# Reading a Helix-and-Strand Interface Around a Target Histidine

A single histidine sits in the middle of this binding site, on a helix it shares with two arginines. It is aromatic, it can form hydrogen bonds, and it has greasy leucines for neighbors, so a binder has to offer it both polar and nonpolar company. The target is an Asp23/Gls24 family envelope stress response protein from Rothia kristinae, and the binder is a minibinder of 90 residues. All structures and binding outcomes here are computed from models of the complex; none has been measured.

Target sequence: MIASSTAAAPQGQAPTSLIHRIAEVLDADPDVVRREPTLAQFVTSLRRGQARERVDGLRVSETDAGVRVYAEITVRRERSLLEIHRRLRDAVEAAVLEQTGRAPALLDLTILGTE

Starting binder sequence: MSDAERRRLVFRPDPDDPESEREAEAAIQAVVQGRGLPVPRAEVEVLDENGEPVVREVDPSEVDVSRYRPLIKTDDGGRQVVYFDLLDDA

In silico complex, binder last:
Amino acid sequence: MIASSTAAAPQGQAPTSLIHRIAEVLDADPDVVRREPTLAQFVTSLRRGQARERVDGLRVSETDAGVRVYAEITVRRERSLLEIHRRLRDAVEAAVLEQTGRAPALLDLTILGTE
Amino acid sequence: MSDAERRRLVFRPDPDDPESEREAEAAIQAVVQGRGLPVPRAEVEVLDENGEPVVREVDPSEVDVSRYRPLIKTDDGGRQVVYFDLLDDA
């Protein structure tokens, strides 16, 4: 039931942390096989009981110039990688804009492999 | 030696130029699959004496694609840039 995705945030209407939102965007795409564990960030999670959480395949930092996003993923081989990358770039940019009011200062989305 | 470490192949697919998109896609697939670059020309980005990136043309047949990984980025104008970076030392 996809409609329950708004309830994934710990406080219902409370904003989802930016890195978790970006992870959701990437994971929802049917051509993303996985986010790669060679890149990771530890965050404080508001979800039930967890003080720290490892988020694979992402590093998100905030600067005065804006948000910087690094992402490393593996995608399905049978589709155009440029189309996959474009779709994901647009989706991540939209999520950053929605959460912060600004486009990211840097978005470095890397496709490390295909399957 | 350090030149090679800062080198990256560069392709700039342009949605207004379908051949540029096909060439970039073919190059990505070649690198991912470990095959030779199927393009008529290739460009590398290197840093000049001031640390600024400049582009130089190279012969695609002399590129050892097994040493590269694809990196697809968005530039300041929202356009895709495809880099192939040298793999880290193993």
């Amino acid at each position: 039931m996809i409609a329950s995705s708004t309830a994934a945030a710990p406080q219902g209407q409370a904003p989802t942390s930016l890195i978790h939102r970006i992870a959701e965007v990437l994971d929802a795409d049917p051509d993303v096989v996985r986010r790669e564990p060679t890149l990771a960030q530890f965050v404080t999670s508001l979800r039930r009981g967890q003080a720290r959480e490892r988020v694979d395949g992402l590093r998100v930092s905030e600067t005065d110039a804006g948000v910087r996003v690094y992402a490393e993923i593996t995608v399905r081989r049978e589709r155009s990688l440029l189309e996959i990358h474009r779709r994901l770039r647009d989706a991540v940019e939209a999520a950053v804009l929605e959460q912060t009011g600004r486009a990211p200062a840097l978005l470095d989305l890397t496709i490390l492999g295909t399957e | 030696m350090s030149d090679a470490e800062r080198r990256r192949l560069v392709f700039r697919p342009d949605p207004d130029d379908p051949e540029s998109e096909r060439e970039a896609e073919a190059a990505i697939q070649a690198v991912v699959q470990g095959r030779g670059l199927p393009v008529p020309r290739a460009e590398v980005e290197v840093l000049d004496e001031n640390g600024e990136p400049v582009v130089r043309e190279v012969d695609p047949s002399e590129v050892d694609v097994s040493r590269y990984r694809p990196l697809i980025k968005t530039d300041d104008g929202g356009r895709q840039v495809v880099y192939f970076d040298l793999l880290d030392d193993a």

The histidine is the target's His85, and the arginines are Arg86 and Arg89. Leu81 and Leu82 lie just before them, and a target strand running from Leu107 to Thr114 forms the other side of the site. The starting binder meets this surface with helix 1, strands 4 and 5, and a loop. Its Gln80 hydrogen-bonds to His85, to Arg86 and to the backbone of Leu82. Its Ile28 and Ile72 supply nonpolar packing, and its Lys73 pairs with the target's Asp108. Each candidate below is compared with the incumbent, the best design so far.

## Strand 5 and the helix 1 face

The first candidate combines glutamate 25 to threonine with glutamine 80 to tyrosine. In the incumbent, Glu25 hydrogen-bonds to and packs against the target's Ser80, while Gln80 makes the contacts described above. In simulations of the complex, this variant binds far less favorably than the incumbent, which stays in place. The model settles on no reliable arrangement, so there are no new contacts to read. Tyrosine is bulkier than glutamine and lacks its amide, which may be part of the trouble, but the two edits are not separated.

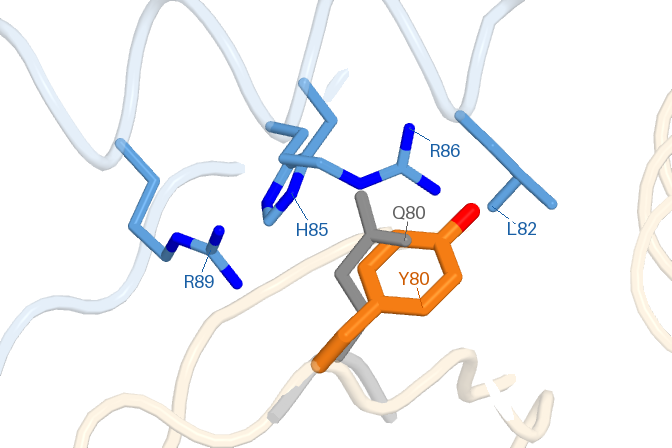
Glutamine 80 to tyrosine (old side chain gray, new one orange, target residues blue), laid onto the earlier pose near the target's Leu82, His85, Arg86 and Arg89. Only one of the repeated predictions is pictured each time, with dashes for its possible hydrogen bonds; the text follows the consensus of the predictions, so the two can differ.

The next candidate carries one edit, valine 32 to leucine, on helix 1. Val32 only grazes the target's Thr114. Bearing this substitution, the binder is predicted to bind the target more strongly, and it becomes the incumbent. Leu32 now packs against the target's Arg77. The likely reason is size: the longer nonpolar side chain can cover more of the arginine's carbon chain.

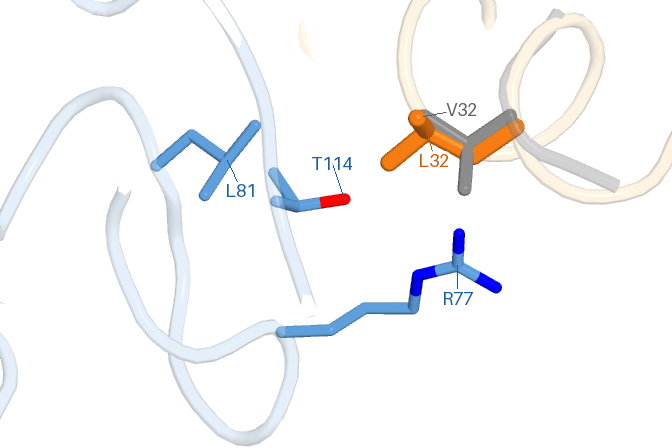
Valine 32 to leucine, with the old binder laid onto the new pose, near the target's Arg77, Leu81 and Thr114.

Now four edits arrive together: glutamate 25 to serine, arginine 69 to phenylalanine, isoleucine 72 to tyrosine and glutamine 80 to alanine. Glu25 and Gln80 hold their earlier contacts. Arg69 lightly brushes the target's Leu112. Ile72 packs among Leu81, Leu82, His85 and Ile111 and shares a backbone hydrogen bond with Ile111. If tested, this candidate should come out far behind the incumbent, which is kept. The predicted pose is too uncertain to interpret. Alanine cannot replace glutamine's side-chain hydrogen bonds, a plausible contribution, though any of the four edits could matter.

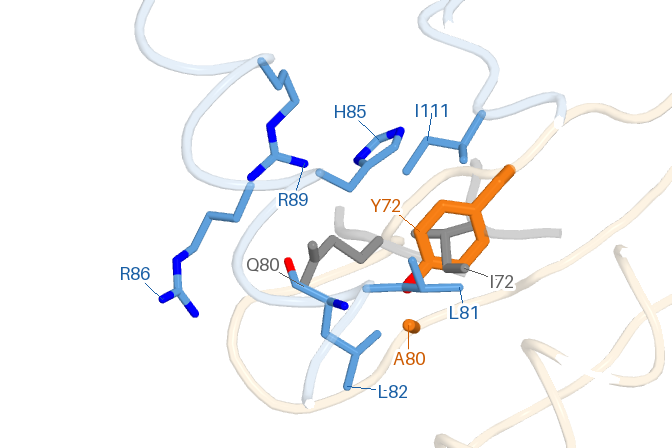
Isoleucine 72 to tyrosine and glutamine 80 to alanine, near the target's Leu81, Leu82, His85, Arg86, Arg89 and Ile111.

Another candidate pairs leucine 71 to proline with glutamine 80 to asparagine. Leu71 packs on the target's Leu112, and Gln80 still bonds with Leu82, His85 and Arg86. Scoring the pair suggests much poorer binding to the target, so the incumbent remains. Again the model gives no trustworthy contacts. Asparagine keeps the amide but is shorter, and proline tends to disrupt strands; either could contribute, and the test cannot say which.

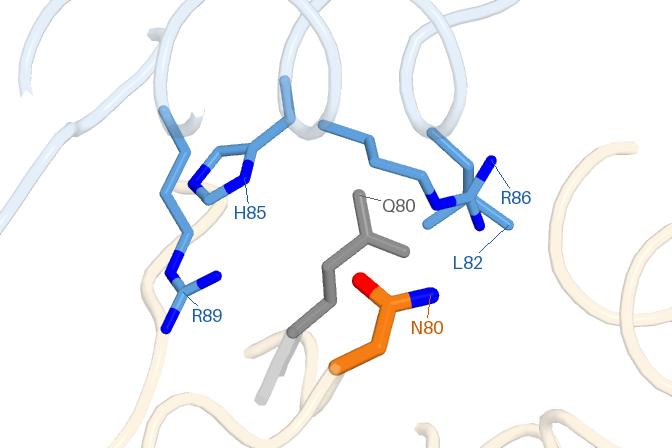
Glutamine 80 to asparagine, near the target's Leu82, His85, Arg86 and Arg89.

## Strand 4 against the leucines and Ile111

This candidate trims three side chains: glutamate 25 to aspartate, leucine 71 to valine and isoleucine 72 to valine. The old residues touch Ser80, Leu112, and the Leu81, Leu82, His85 and Ile111 cluster, respectively. Due to these edits, the interaction is predicted to be reinforced, and all three are carried forward. Asp25 keeps the hydrogen bond to Ser80 and packs on Leu82. Val71 makes only light contact with the target strand. Val72 keeps its backbone bond to Ile111 and most of its packing, while the binder's Pro70 gains contact with Leu81. Smaller side chains may let the strand sit closer, but the credit belongs to the group.

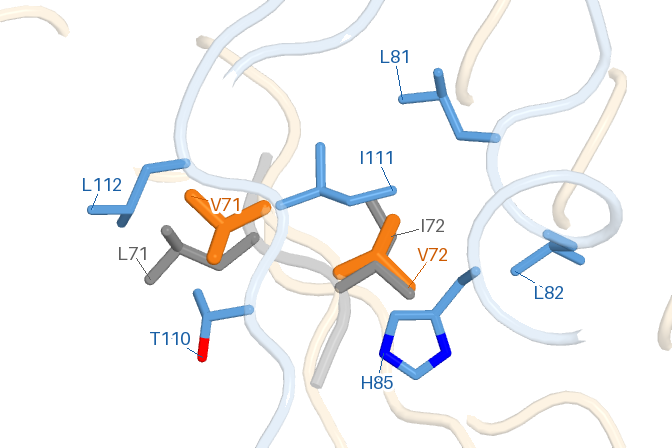
Isoleucine 72 to valine and leucine 71 to valine, near the target's Leu81, Leu82, His85, Thr110, Ile111 and Leu112.

Next comes glutamate 21 to aspartate, alone. Glu21 forms a salt bridge with the target's Arg86. When this edit is introduced into the incumbent, binding to the target is predicted to be weakened, and it is not kept. Asp21 still forms the salt bridge, so the listed contacts do not explain the loss.

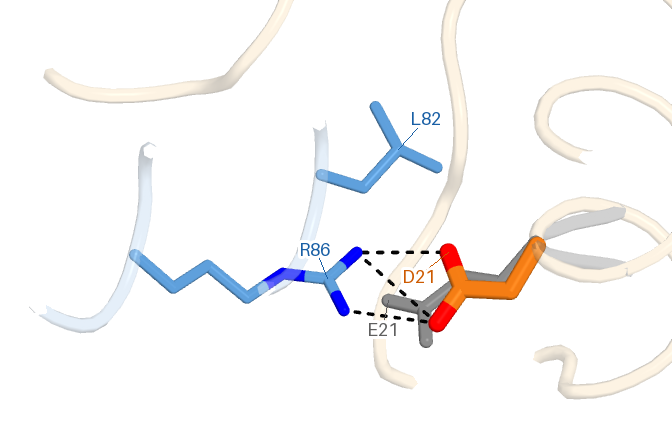
Glutamate 21 to aspartate, near the target's Leu82 and Arg86.

A further candidate joins alanine 24 to phenylalanine with glutamine 80 to glutamate. Ala24 has only slight contact with the target's Leu82; Gln80 has its usual hydrogen bonds. In simulations of the complex, the variant binds far less favorably than the incumbent, which is retained. No dependable pose emerges. Glutamate matches glutamine in size but swaps a neutral amide for a negative charge, so size alone may not satisfy this position. The large phenylalanine is an equally possible culprit.

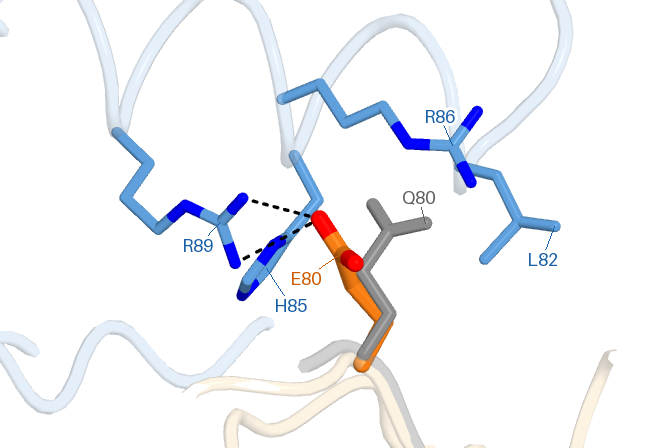
Glutamine 80 to glutamate, near the target's Leu82, His85, Arg86 and Arg89.

Four edits follow: alanine 26 to leucine, isoleucine 28 to valine, lysine 73 to leucine and glutamine 80 to serine. Ala26 has no lasting target contact. Ile28 packs on Leu81 and Leu82. Lys73 forms a salt bridge with Asp108 and also bonds to and packs on Thr110. Bearing these substitutions, the binder is predicted to bind the target much less strongly, and the incumbent stands. The new contacts cannot be read with confidence. Leucine has no charge to offer Asp108, a reasonable partial explanation, but the edits remain tangled.

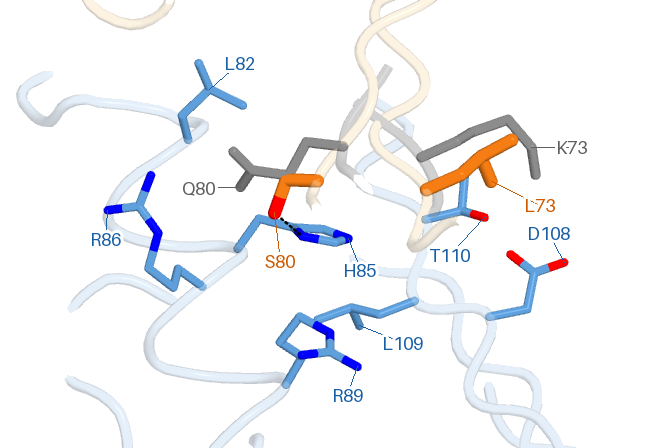
Glutamine 80 to serine and lysine 73 to leucine, near the target's Leu82, His85, Arg86, Arg89, Asp108, Leu109 and Thr110.

## From helix 1 to the far end of strand 4

The next candidate has glutamate 21 to valine, glutamine 29 to phenylalanine, threonine 74 to asparagine and alanine 90 to glutamine. Glu21 holds its salt bridge with Arg86, Gln29 skims Arg77 and Arg79, Thr74 hydrogen-bonds to His85, and Ala90 is clear of the target. If tested, this combination should come out ahead of the incumbent, and it takes over that role. Val21 merely grazes Leu82, so the salt bridge is gone. Phe29 packs on Arg79 and Ser80. Asn74 packs on Asp108, bonds to it through its own backbone, and reaches the backbone of Leu109 with its side chain. Lys73 loses its hydrogen bond to Thr110. The added contacts at 29 and 74 may outweigh the losses, but no edit is isolated.

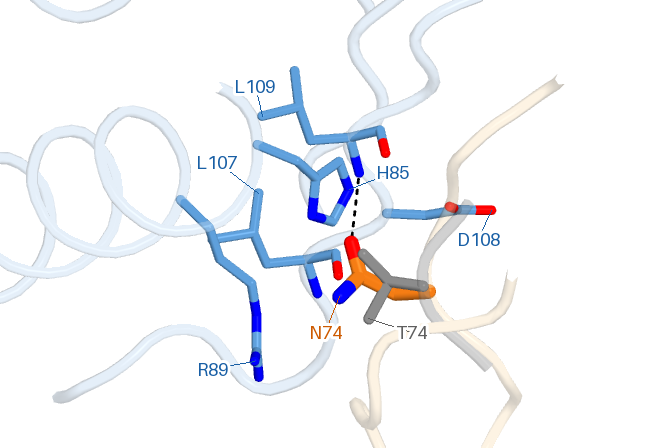
Threonine 74 to asparagine, near the target's His85, Arg89, Leu107, Asp108 and Leu109.

Now a single edit, valine 72 to leucine. Val72 packs on Leu81, His85 and Ile111 and shares the backbone hydrogen bond with Ile111. Scoring this edit suggests much poorer binding to the target, and valine is retained. The model no longer finds a convincing pose. Leucine is as nonpolar as valine, so the difference probably lies in size and shape: isoleucine, like valine, branches next to the backbone, and leucine does not.

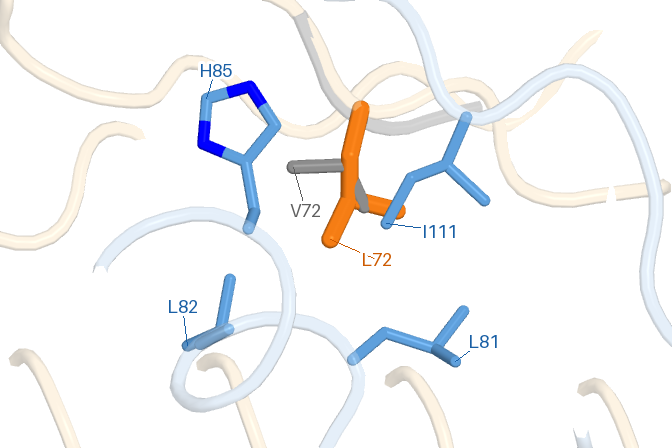
Valine 72 to leucine, laid onto the earlier pose, near the target's Leu81, Leu82, His85 and Ile111.

Two edits away from the contact surface come together: glycine 36 to proline and phenylalanine 84 to leucine. Neither old residue has a steady contact with the target. Due to these edits, the interaction is predicted to be reinforced, and both are carried forward. The new residues do not touch the target either. Asp25 again packs on Leu82, but that explains little; the benefit may come through the binder's own fold.

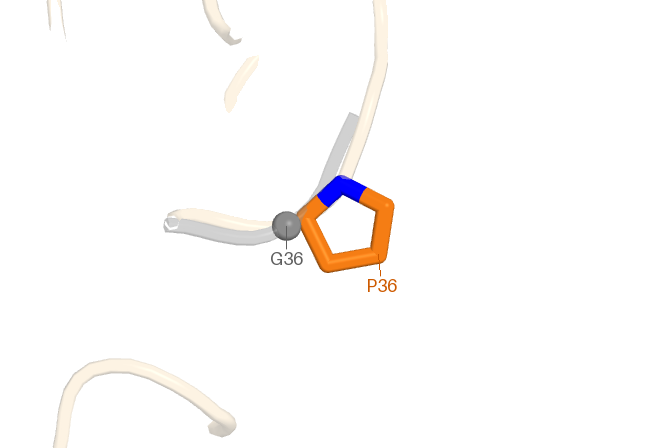
Glycine 36 to proline, with no target residue close enough to be drawn.

## The loop, the charged corner and the arginine edge

In the loop before helix 1, proline 13 is changed to phenylalanine. Pro13 packs on the target's Leu82. When this edit is introduced into the incumbent, binding to the target is predicted to be greatly weakened, so proline stays. Phe13 still packs on Leu82, while Asn74 loses its hydrogen bond to His85. The larger ring may disturb its surroundings, but the contacts only partly account for so large a drop.

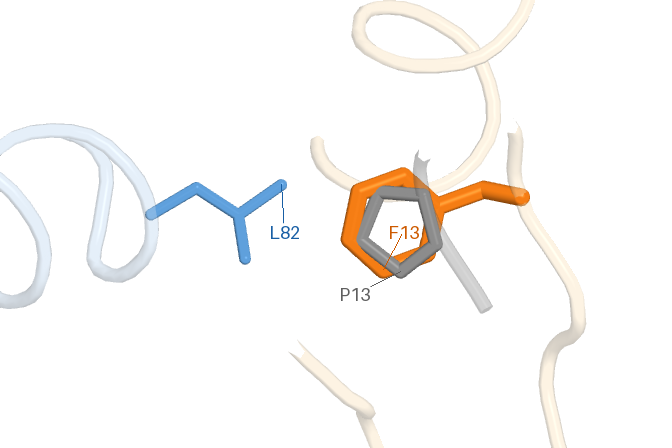
Proline 13 to phenylalanine, near the target's Leu82.

The next candidate combines aspartate 25 to glutamate, lysine 73 to glutamate and asparagine 74 to glycine. Asp25 touches Ser80 and Leu82, Lys73 pairs with Asp108 and packs on Thr110, and Asn74 contacts His85, Asp108 and Leu109. In simulations of the complex, the variant binds far less favorably than the incumbent, which is unchanged. Glu25 keeps the old contacts but comes near the target's Glu83, which has the same charge. Glu73 keeps only the Thr110 packing, Gly74 makes only faint contacts, and Phe29 loses its packing. Putting a negative charge opposite Asp108 is a likely part of the cost, with the other edits also in play.

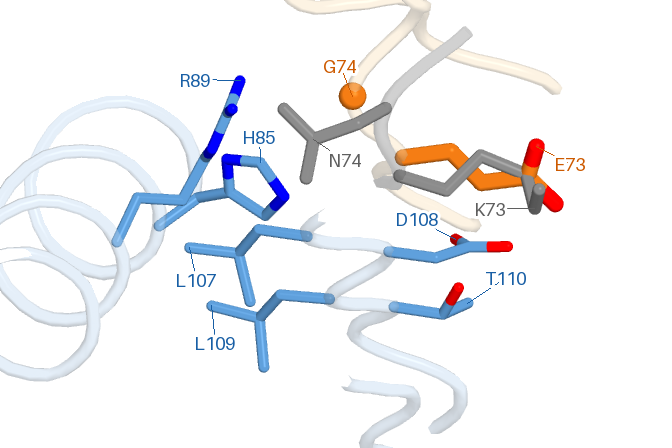
Asparagine 74 to glycine and lysine 73 to glutamate, near the target's His85, Arg89, Leu107, Asp108, Leu109 and Thr110.

Here aspartate 25 and phenylalanine 29 both become serine, valine 72 becomes methionine and lysine 73 becomes tyrosine. The old residues hold Ser80 and Leu82, Arg79 and Ser80, the leucine, His85 and Ile111 cluster, and Asp108 with Thr110. Bearing these substitutions, the binder is predicted to bind the target much less strongly, and the incumbent holds. The binder shifts to a different pose: Ser25 now bonds with His85 and the backbone of Ile111, Met72 packs on Ser80, Ser29 has only weak contacts, and Tyr73 has none that last. Tyrosine cannot supply lysine's positive charge, but with everything moved, no single cause stands out.

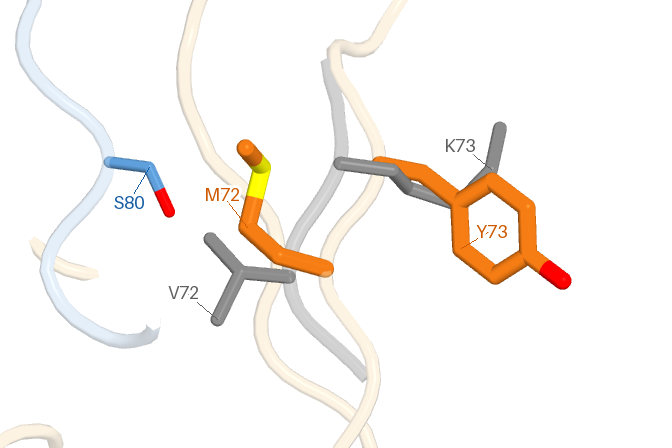
Valine 72 to methionine and lysine 73 to tyrosine, with the old binder laid onto the new pose, near the target's Ser80.

One edit on strand 4 follows, arginine 69 to isoleucine. Arg69 uses its side chain to hydrogen-bond with the backbone of the target's Leu112. If tested, this variant should come out far behind the incumbent, so arginine is kept. Ile69 has no steady target contact. Leu32 loses a backbone hydrogen bond to Arg77, Pro70 its packing on Leu81, and Asn74 its backbone bond to Asp108, although Asp25 gains packing on Ser80. A plausible reason is that isoleucine's nonpolar side chain cannot form the lost hydrogen bond.

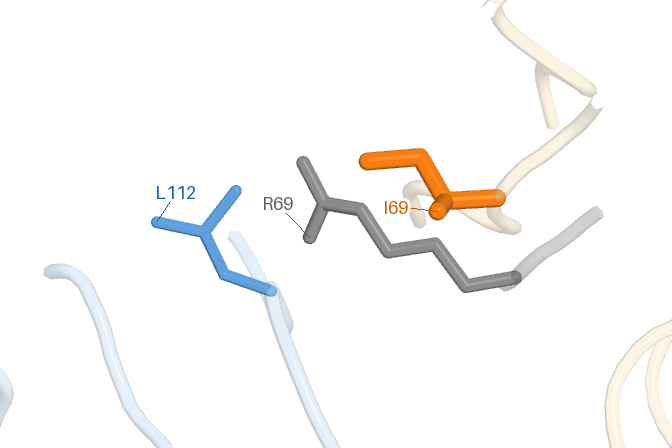
Arginine 69 to isoleucine, near the target's Leu112.

Another candidate joins aspartate 25 to serine, phenylalanine 29 to asparagine and glutamine 80 to proline. Asp25 and Phe29 have the contacts just described, and Gln80 bonds to His85 and the backbone of Leu82. Scoring the trio suggests much poorer binding to the target, and the incumbent is kept. No clear pose forms. Proline lacks glutamine's polar side chain, which may hurt, though the edits cannot be told apart.

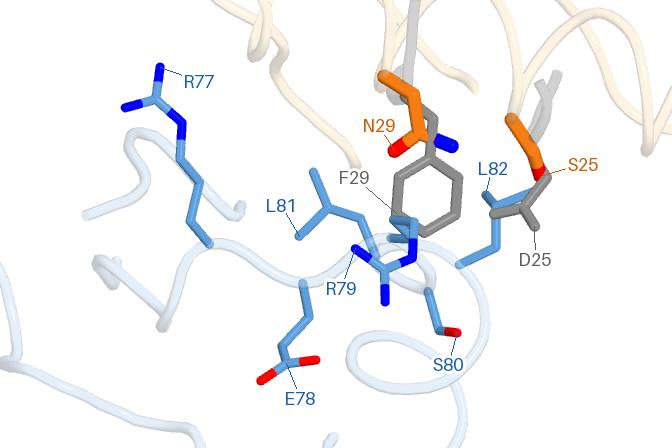
Phenylalanine 29 to asparagine and aspartate 25 to serine, near the target's Arg77, Glu78, Arg79, Ser80, Leu81 and Leu82.

Finally, phenylalanine 29 is changed to histidine by itself. Phe29 packs on Arg79 and Ser80. Due to this edit, the interaction is predicted to be essentially undisturbed, and the incumbent keeps its place. His29 has no steady target contact, and packing by Asp25 on Leu82 and Pro70 on Leu81 also disappears. The contacts do not explain why the prediction holds level.

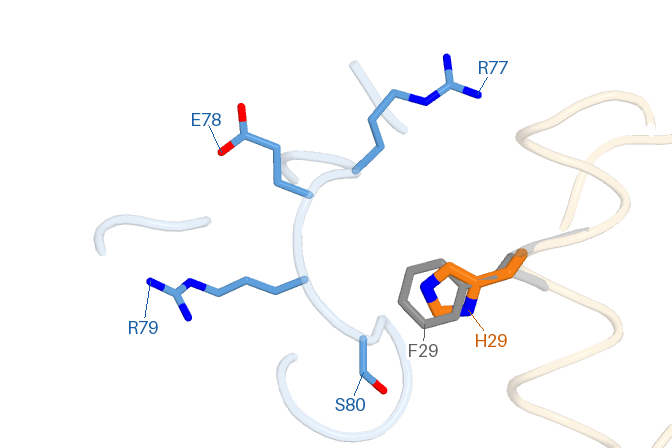
Phenylalanine 29 to histidine, near the target's Arg77, Glu78, Arg79 and Ser80.

The overall best is therefore the incumbent established by the glycine 36 and phenylalanine 84 edits, and it is predicted to bind far better than the starting design.

Final binder sequence: MSDAERRRLVFRPDPDDPESVREADAAIFAVLQGRPLPVPRAEVEVLDENGEPVVREVDPSEVDVSRYRPVVKNDDGGRQVVYLDLLDDQ

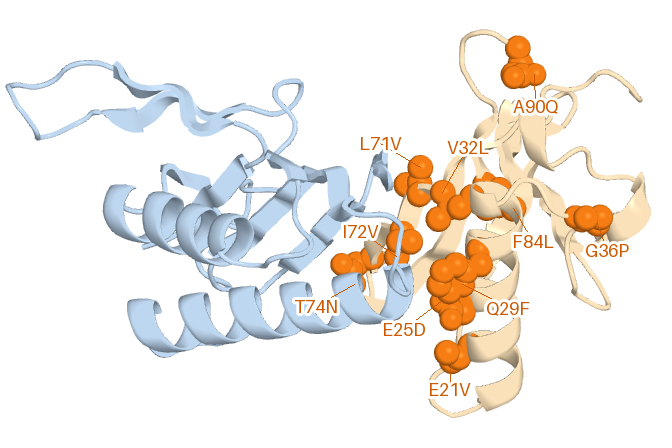
The whole final complex, target pale blue and binder pale orange, with side chains that differ from the start as orange spheres.

## What this target wants from a binder

The predictions favor a compact nonpolar residue at 72, against the target's Leu81, Leu82, His85 and Ile111. Valine serves well there, and leucine alone is costly. Tyrosine and methionine also fall behind, but only in company. At 32, leucine is preferred to valine. At 13, proline is preferred to phenylalanine.

Polar positions need closer matching. Arginine 69 is worth keeping for the backbone of Leu112. Glutamine 80 suits His85 and Leu82, and every candidate that replaces it falls far behind, though always alongside other edits. Lysine 73 is the sensible partner for Asp108; its nonpolar, aromatic and negative replacements all sit in losing combinations. Asparagine at 74 and aspartate at 25 belong to favored groups, but their own shares are unproven.

Other positions are more forgiving, or less clear. Histidine matches phenylalanine at 29. The salt bridge from 21 to Arg86 appears dispensable, since valine appears there in a favored group, yet aspartate, which keeps the bridge, does worse than glutamate. The predictions thus advise against bulk at 13, leucine at 72, loss of the arginine at 69 and, more tentatively, negative charge facing Asp108. They also caution that a contact preserved is not always binding preserved.